Substitutions in an antibody Fv designed against the exodeoxyribonuclease VII small subunit

Target, the exodeoxyribonuclease VII small subunit from Bacteroidales: MEEDINKLTYSEAVGELEHIVQQMQSNDCSIDNLSKLTARSLQLLKVCKAKLTTTDEELKKILKELDDNK

Starting Fv: VH: QVQLVESGAEVKKPGSSVKVSCKASGGRFRYFAISWVRQAPGRGLEWMGRFLVEDGEANYAQNFPGRVTITADKSTSTVYMELRSLTSDDTAVYYCARVFSRGAMYVWGQGTMVTVSS VL: AIRMTQSPSTLSASVGDRVTITCRASQTVEEKLAWYQQKPGKAPKLLIYDADLQLSGVPSRFSGSGSGTEFTLTISSLQPDDFATYYCQQADSSLQVTFGQGTRLEIK

This is the structural model for those sequences.
Amino acid sequence: MEEDINKLTYSEAVGELEHIVQQMQSNDCSIDNLSKLTARSLQLLKVCKAKLTTTDEELKKILKELDDNK
Amino acid sequence: QVQLVESGAEVKKPGSSVKVSCKASGGRFRYFAISWVRQAPGRGLEWMGRFLVEDGEANYAQNFPGRVTITADKSTSTVYMELRSLTSDDTAVYYCARVFSRGAMYVWGQGTMVTVSS
Amino acid sequence: AIRMTQSPSTLSASVGDRVTITCRASQTVEEKLAWYQQKPGKAPKLLIYDADLQLSGVPSRFSGSGSGTEFTLTISSLQPDDFATYYCQQADSSLQVTFGQGTRLEIK
Repeated sequence: MEEDINKLTYSEAVGELEHIVQQMQSNDCSIDNLSKLTARSLQLLKVCKAKLTTTDEELKKILKELDDNK
Repeated sequence: QVQLVESGAEVKKPGSSVKVSCKASGGRFRYFAISWVRQAPGRGLEWMGRFLVEDGEANYAQNFPGRVTITADKSTSTVYMELRSLTSDDTAVYYCARVFSRGAMYVWGQGTMVTVSS
Repeated sequence: AIRMTQSPSTLSASVGDRVTITCRASQTVEEKLAWYQQKPGKAPKLLIYDADLQLSGVPSRFSGSGSGTEFTLTISSLQPDDFATYYCQQADSSLQVTFGQGTRLEIK
């Protein structure tokens, strides 16, 4: 479960989050399903944050290499 | 909520191509992942490929080497599937479906019948 | 590609029966397994995803279980509306997706 989340694109994670919110708002959402969906949404948010942070670090690395080669 | 409406039935000759459209309404189309699945009469379900709208990335089933292209038009919220070099074995109902990140297909179009005959 | 094999191919049961459909994968799919119901002339309908997560709006009598290579769909008390064909699917969004061959559920 957790390792598969790390393979998601930002777009995939946001799309699934949208669906989870709609399911959690359903009148027939059980307590057990609510718990699982909450845990999944938190993992998706962490992955979204990590992908943005990773992209920023990669960009900084690329810019530094360009500066060193001038 | 999210709905997917496919284009109408088509009759095609062997050797030609077909392009089926899948228009989405509801939700944020830019974040959609859309799969195409077909079903020959009396047969099971066969996955053809998947497209990530925002990323512009596609993955295709190995059973259709070089024959399938999936594209999207964000301005019309429409995904297209083109199947080339048609044979009578390609006679089937073609479905589009919105896919969750783990591959489950939550919302389905109504299906498009494509008949290939001479 | 991962082969998905369903058993039985056809199942006859009476209203009120408890029925179980099994899906076996040729390799582990972890928990990435979905179940669909399809009625004649209609698109498939998602019932269960991630092996055991029931989609909202699906009757509580439908449940899923399993992990790795063996999965089950259970209908605890069969209703007339449950007459349909059921498919399992390994749900790998990044690789090759495959479906089981289907199980036709007939009501006696």

The site is mainly helical. It includes target Y10 to Q23, a stretch carrying acidic E12, E16 and E18 as well as H19, and target N33 to R40, which carries basic K36 and R40. The target's N-terminal segment and the loop around D28 complete it. Binder residues are marked heavy or light, and numbering is sequential along each chain. All structures and outcomes here are computed predictions, not measurements, and real binding may differ. Each round is compared with the best design so far, called the reference.

Round 1. Heavy Y106F is predicted to be beneficial. The starting Fv cannot be placed reliably on the target, whereas the variant docks with heavy F106, in CDR-H3, against target H19. Removing the hydroxyl leaves an aromatic ring suited to lying against histidine, though without a starting pose the cause of the gain is uncertain. The variant becomes the reference.

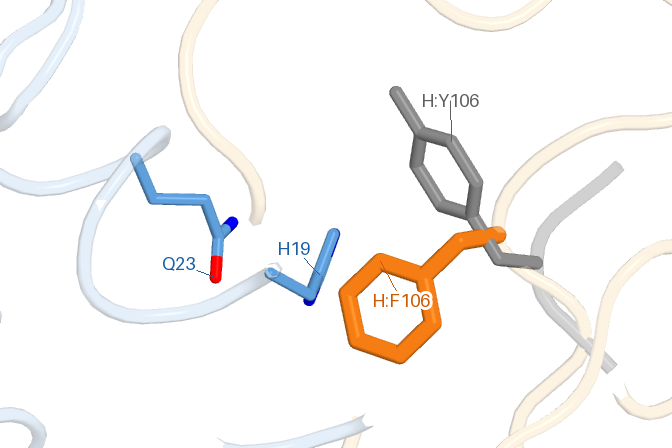
Heavy Y106F beside target H19 and Q23, with the old side chain gray, the new one orange and target residues blue. The close-ups each come from a single predicted structure, whose polar contacts are dashed; the text follows the consensus of the predictions, so the two can differ.

Round 2. Heavy D55Y is disfavored by the calculation and is dropped. In CDR-H2, the aspartate hydrogen-bonds to target T9 and S11 and rests against T9. With tyrosine, no dependable binding mode emerges. A short carboxylate probably fits these hydroxyl-bearing residues better than a bulky ring does.

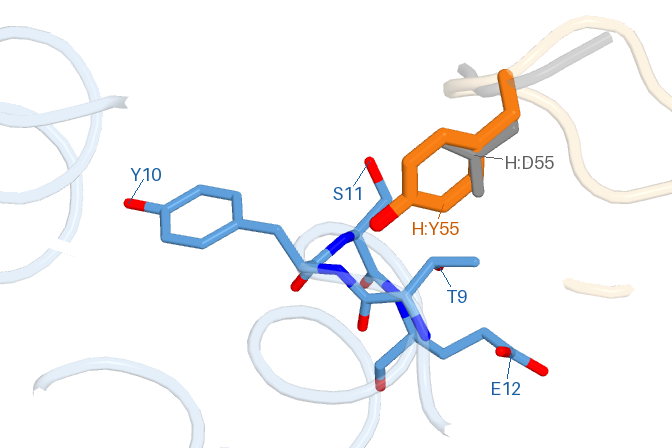
Heavy D55Y, overlaid on the earlier design's pose, with target T9, Y10, S11 and E12.

Round 3. With heavy S101R, predicted binding is much weaker. This CDR-H3 serine touches target L8 and hydrogen-bonds to target E16 and R40, but the arginine variant has no well-defined placement. A long cation may crowd the spot and repel target R40. Serine is retained.

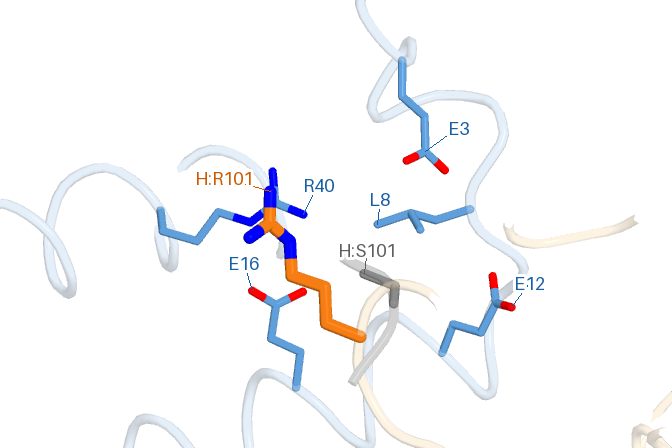
Heavy S101R among target E3, L8, E12, E16 and R40.

Round 4. Heavy E54P, heavy S101G and light Y49A together are predicted to be very harmful. In the reference, heavy E54 in CDR-H2 lies against target S11, heavy S101 bonds to target E16 and R40, and light Y49 in the framework grazes target L37. The variant cannot be docked with confidence and is discarded. Lost side-chain contacts or altered loop flexibility could be responsible, but the substitutions cannot be judged separately.

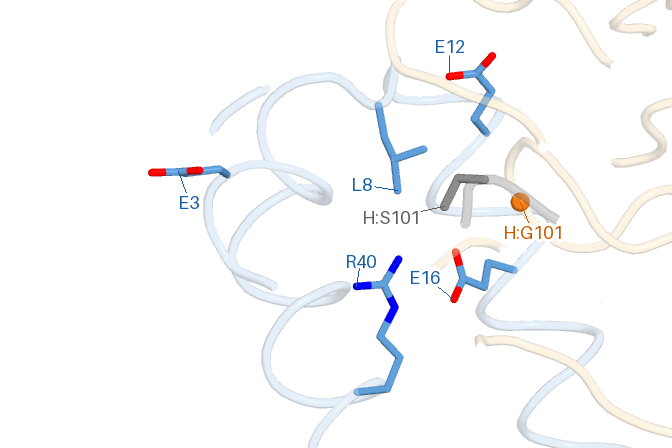
Heavy S101G with target L8, E12, E16 and R40.

Round 5. The calculation strongly disfavors the combination of heavy F106Q, light L53E and light S56H. Beforehand, heavy F106 meets target H19, while in CDR-L2 light L53 leans on target K36 and light S56 hydrogen-bonds to the backbone of target D28. Afterward the pose is uncertain. Making hydrophobic contact residues polar may cost packing, and histidine may not fit where serine does. None is kept, though none can be singled out.

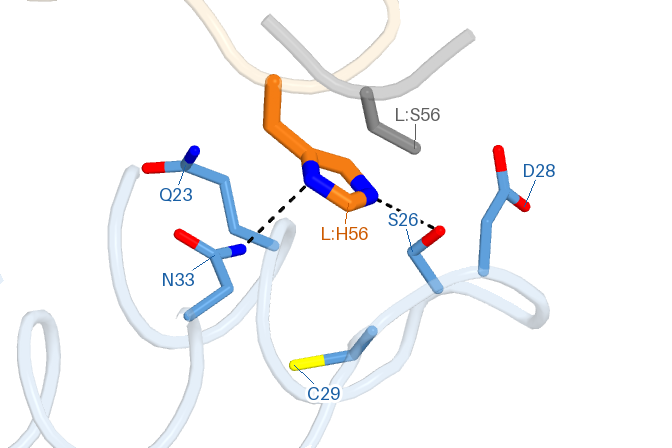
Light S56H near target Q23, S26, D28 and N33.

Round 6. Heavy R28M, heavy E54L and light E30H are jointly predicted to be highly deleterious. Heavy R28 in CDR-H1 forms a salt bridge with target E18, heavy E54 touches target S11, and light E30 in CDR-L1 has no consistent partner. The variant lacks a reliable pose. Methionine cannot keep the salt bridge, a plausible cause that is not tested alone. The reference stands.

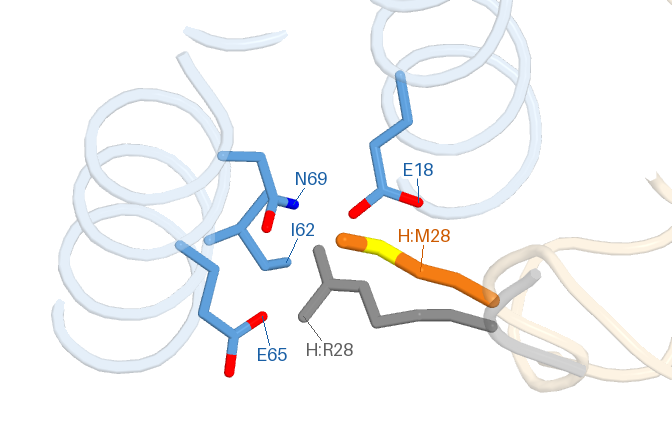
Heavy R28M, overlaid on the earlier design's pose, with target E18, I62, E65 and N69.

Round 7. With heavy F106Y, light E30Y and light L55E, predicted binding is stronger. The restored heavy Y106 still sits against target H19, and light Y30 now reaches target E2. In CDR-L2, where light L55 only brushes target Q23, glutamate hydrogen-bonds to target H19 and Q23 and lies against H19. Elsewhere, heavy Y31 gains contact with target Y10 and heavy R98 forms a salt bridge with target E18, while heavy E54 leaves target S11. At target R40, the bond from heavy S101 is lost, and light K32 replaces heavy R102 as a nearby like charge. Better polar pairing and less negative charge near the acidic target N-terminus may both help, but their shares are unresolved. All three substitutions are carried forward.

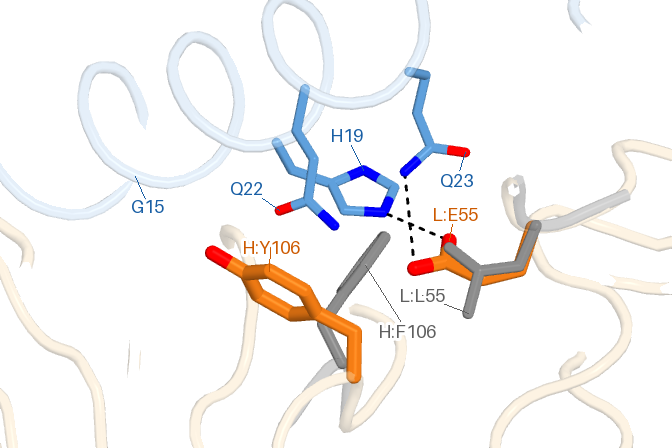
Light L55E and heavy F106Y, with the old binder overlaid on the new pose, beside target G15, H19, Q22 and Q23.

Round 8. Heavy S101P is predicted to be very harmful in this reference and is not adopted. The serine here touches and hydrogen-bonds to target E16, and the proline variant finds no convincing pose. Proline removes the hydroxyl and restricts the backbone, which the loop in its present sequence may not accommodate.

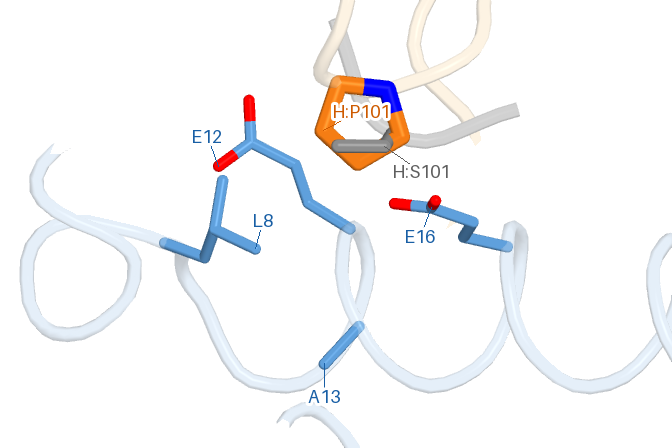
Heavy S101P with target L8, E12, A13 and E16.

Round 9. Light E55T makes predicted binding much weaker. The glutamate's hydrogen bonds to target H19 and Q23 give way to a marginal contact with Q23. Light S56 also loses its backbone bond to target Q23. A new bond from light Y49 to that glutamine does not compensate, nor does the separation of light K32 from target R40. Threonine is probably too short to span the glutamate's partners, and light E55 stays.

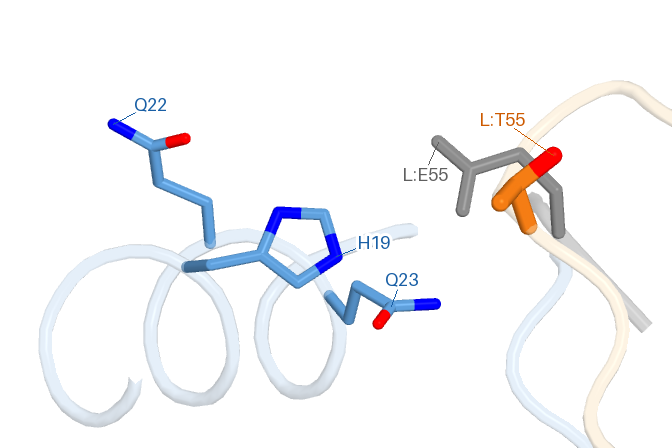
Light E55T facing target H19, Q22 and Q23.

Round 10. Heavy S101D is strongly disfavored by the calculation. Serine hydrogen-bonds to target E16, whereas aspartate leaves the complex poorly defined. Repulsion between neighboring carboxylates is a likely reason. The reference is unchanged.

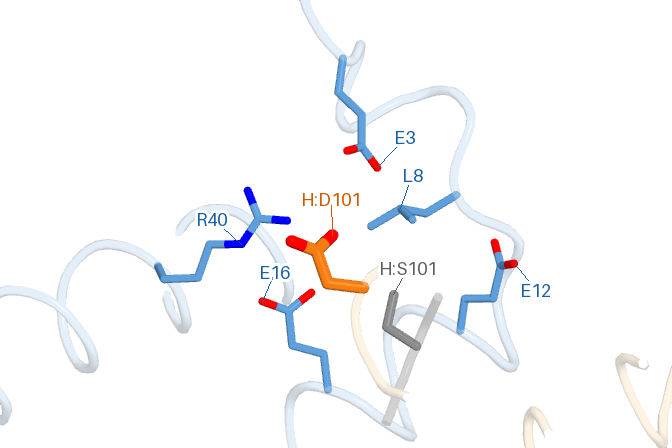
Heavy S101D among target E3, L8, E12, E16 and R40.

Round 11. Heavy F100L is predicted to be helpful and enters the reference. Both side chains at this CDR-H3 position lie against target E16 and H19, so the contact changes are elsewhere. Heavy S101 regains its contact with target L8 and its hydrogen bond to target R40. Heavy R102 replaces light K32 as the like charge near that arginine, and light E55 loses its packing against target H19 but keeps the hydrogen bond. The smaller leucine may let the loop settle more closely.

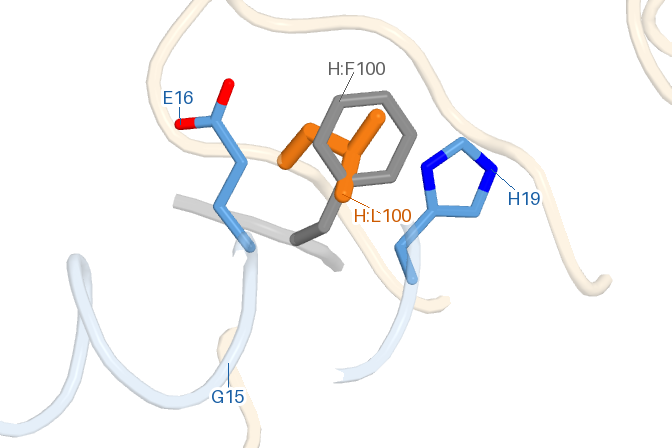
Heavy F100L against target G15, E16 and H19.

Round 12. Heavy S101F is predicted to be highly deleterious. Phenylalanine covers target L8, E12 and E16 and bonds to E16 through its backbone, but lacks serine's bond to target R40. Heavy R102 also loses its packing against target R40, and light Q54 its backbone bond to target N33. The large ring may displace other parts of the interface, and it is not kept.

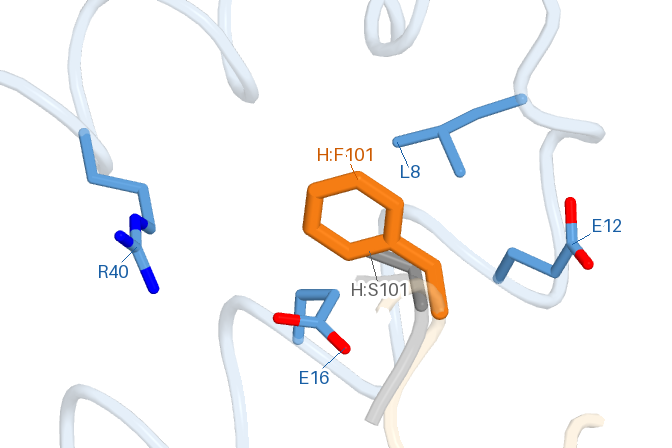
Heavy S101F with target L8, E12, E16 and R40.

Round 13. Predicted binding is weaker with heavy R98H. The CDR-H3 arginine forms a salt bridge with target E18, whereas histidine makes no persistent contact, presumably because it is shorter and mostly uncharged. The bond from heavy D55 to target S11 and the contact of heavy L100 with target E16 also disappear. Arginine is retained.

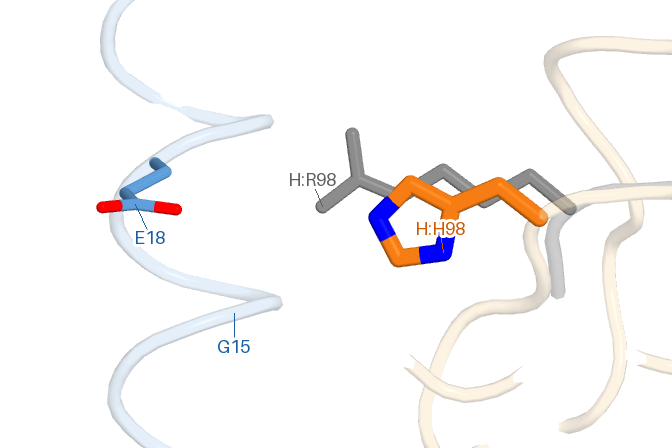
Heavy R98H near target G15 and E18.

Round 14. Light Q54L is predicted to be about neutral. This CDR-L2 position hydrogen-bonds to target N33 through its backbone both before and after, which probably explains why the side chain matters little. The reference keeps glutamine.

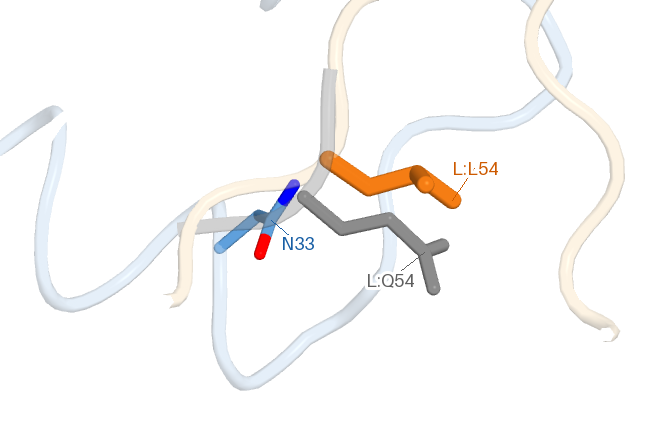
Light Q54L beside target N33.

Round 15. Heavy S101P, now next to heavy L100, is favored by the calculation and is carried forward. Serine's hydrogen bonds to target E16 and R40 are lost, but the compact ring nestles against target L8, E12 and E16. Only heavy F100L separates this variant from that of round 8, so the predicted effect of proline depends on its neighbor. Leucine may permit a loop shape that proline can adopt.

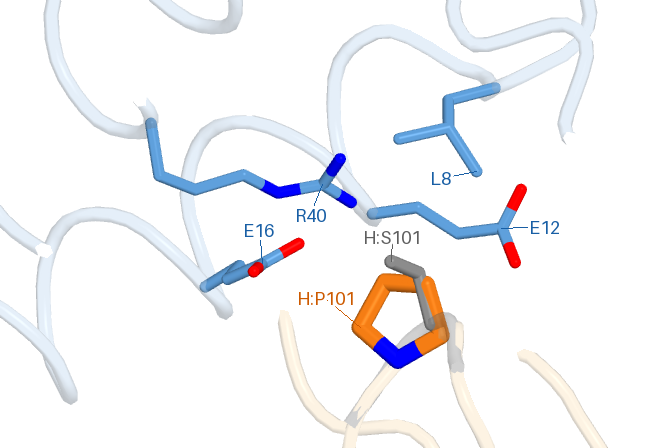
Heavy S101P with target L8, E12, E16 and R40.

Round 16. Heavy P101N is predicted to be very harmful. Asparagine keeps contact with target E16 but not with target L8 or E12. Heavy R102 shifts its salt bridge from target E3 to E12 and bonds to the backbone of target K7, while heavy E54 leaves target S11. Proline's packing and rigidity appear to be worth more than these new polar contacts, and it stays.

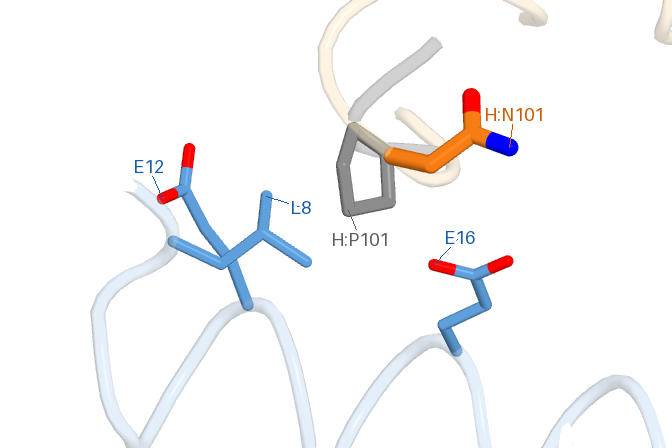
Heavy P101N with target L8, E12 and E16.

The best design is that of round 15, with predicted binding much stronger than at the start and a confidently modelled interface. It carries heavy F100L, heavy S101P, light E30Y and light L55E, with heavy position 106 back at tyrosine.

Final Fv: VH: QVQLVESGAEVKKPGSSVKVSCKASGGRFRYFAISWVRQAPGRGLEWMGRFLVEDGEANYAQNFPGRVTITADKSTSTVYMELRSLTSDDTAVYYCARVLPRGAMYVWGQGTMVTVSS VL: AIRMTQSPSTLSASVGDRVTITCRASQTVYEKLAWYQQKPGKAPKLLIYDADLQESGVPSRFSGSGSGTEFTLTISSLQPDDFATYYCQQADSSLQVTFGQGTRLEIK

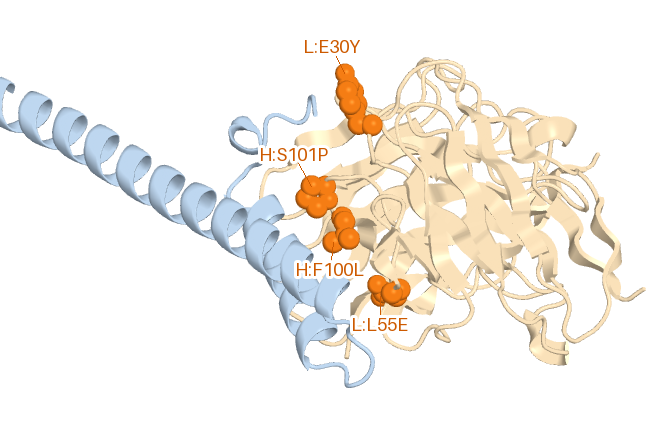
The final complex, with the target pale blue, the binder pale orange and side chains that differ from the start as orange spheres.

Against this target, the predictions favor a closely packed CDR-H3 flanked by matched polar groups. Heavy L100 and an aromatic ring at heavy 106 lie against target H19, joined by light Y49, while heavy P101 fits against target L8, E12 and E16. Carboxylates are favored at light 55, for target H19 and Q23, and at heavy 55, for target T9 and S11. Arginine is favored at heavy 98, for target E18. Further modelled contacts, not tested individually, include light Y30 on target M1 and E2, and salt bridges from heavy R28, R50 and R102 to target E18, E12 and E3, respectively, and from light D52 to target K36.

The predictions disfavor shorter side chains at light 55 and heavy 98, and a bulky ring at heavy 55. At heavy 101 they disfavor large or charged residues and asparagine. Serine is tolerated there, and proline is favored after leucine at heavy 100 but not after phenylalanine.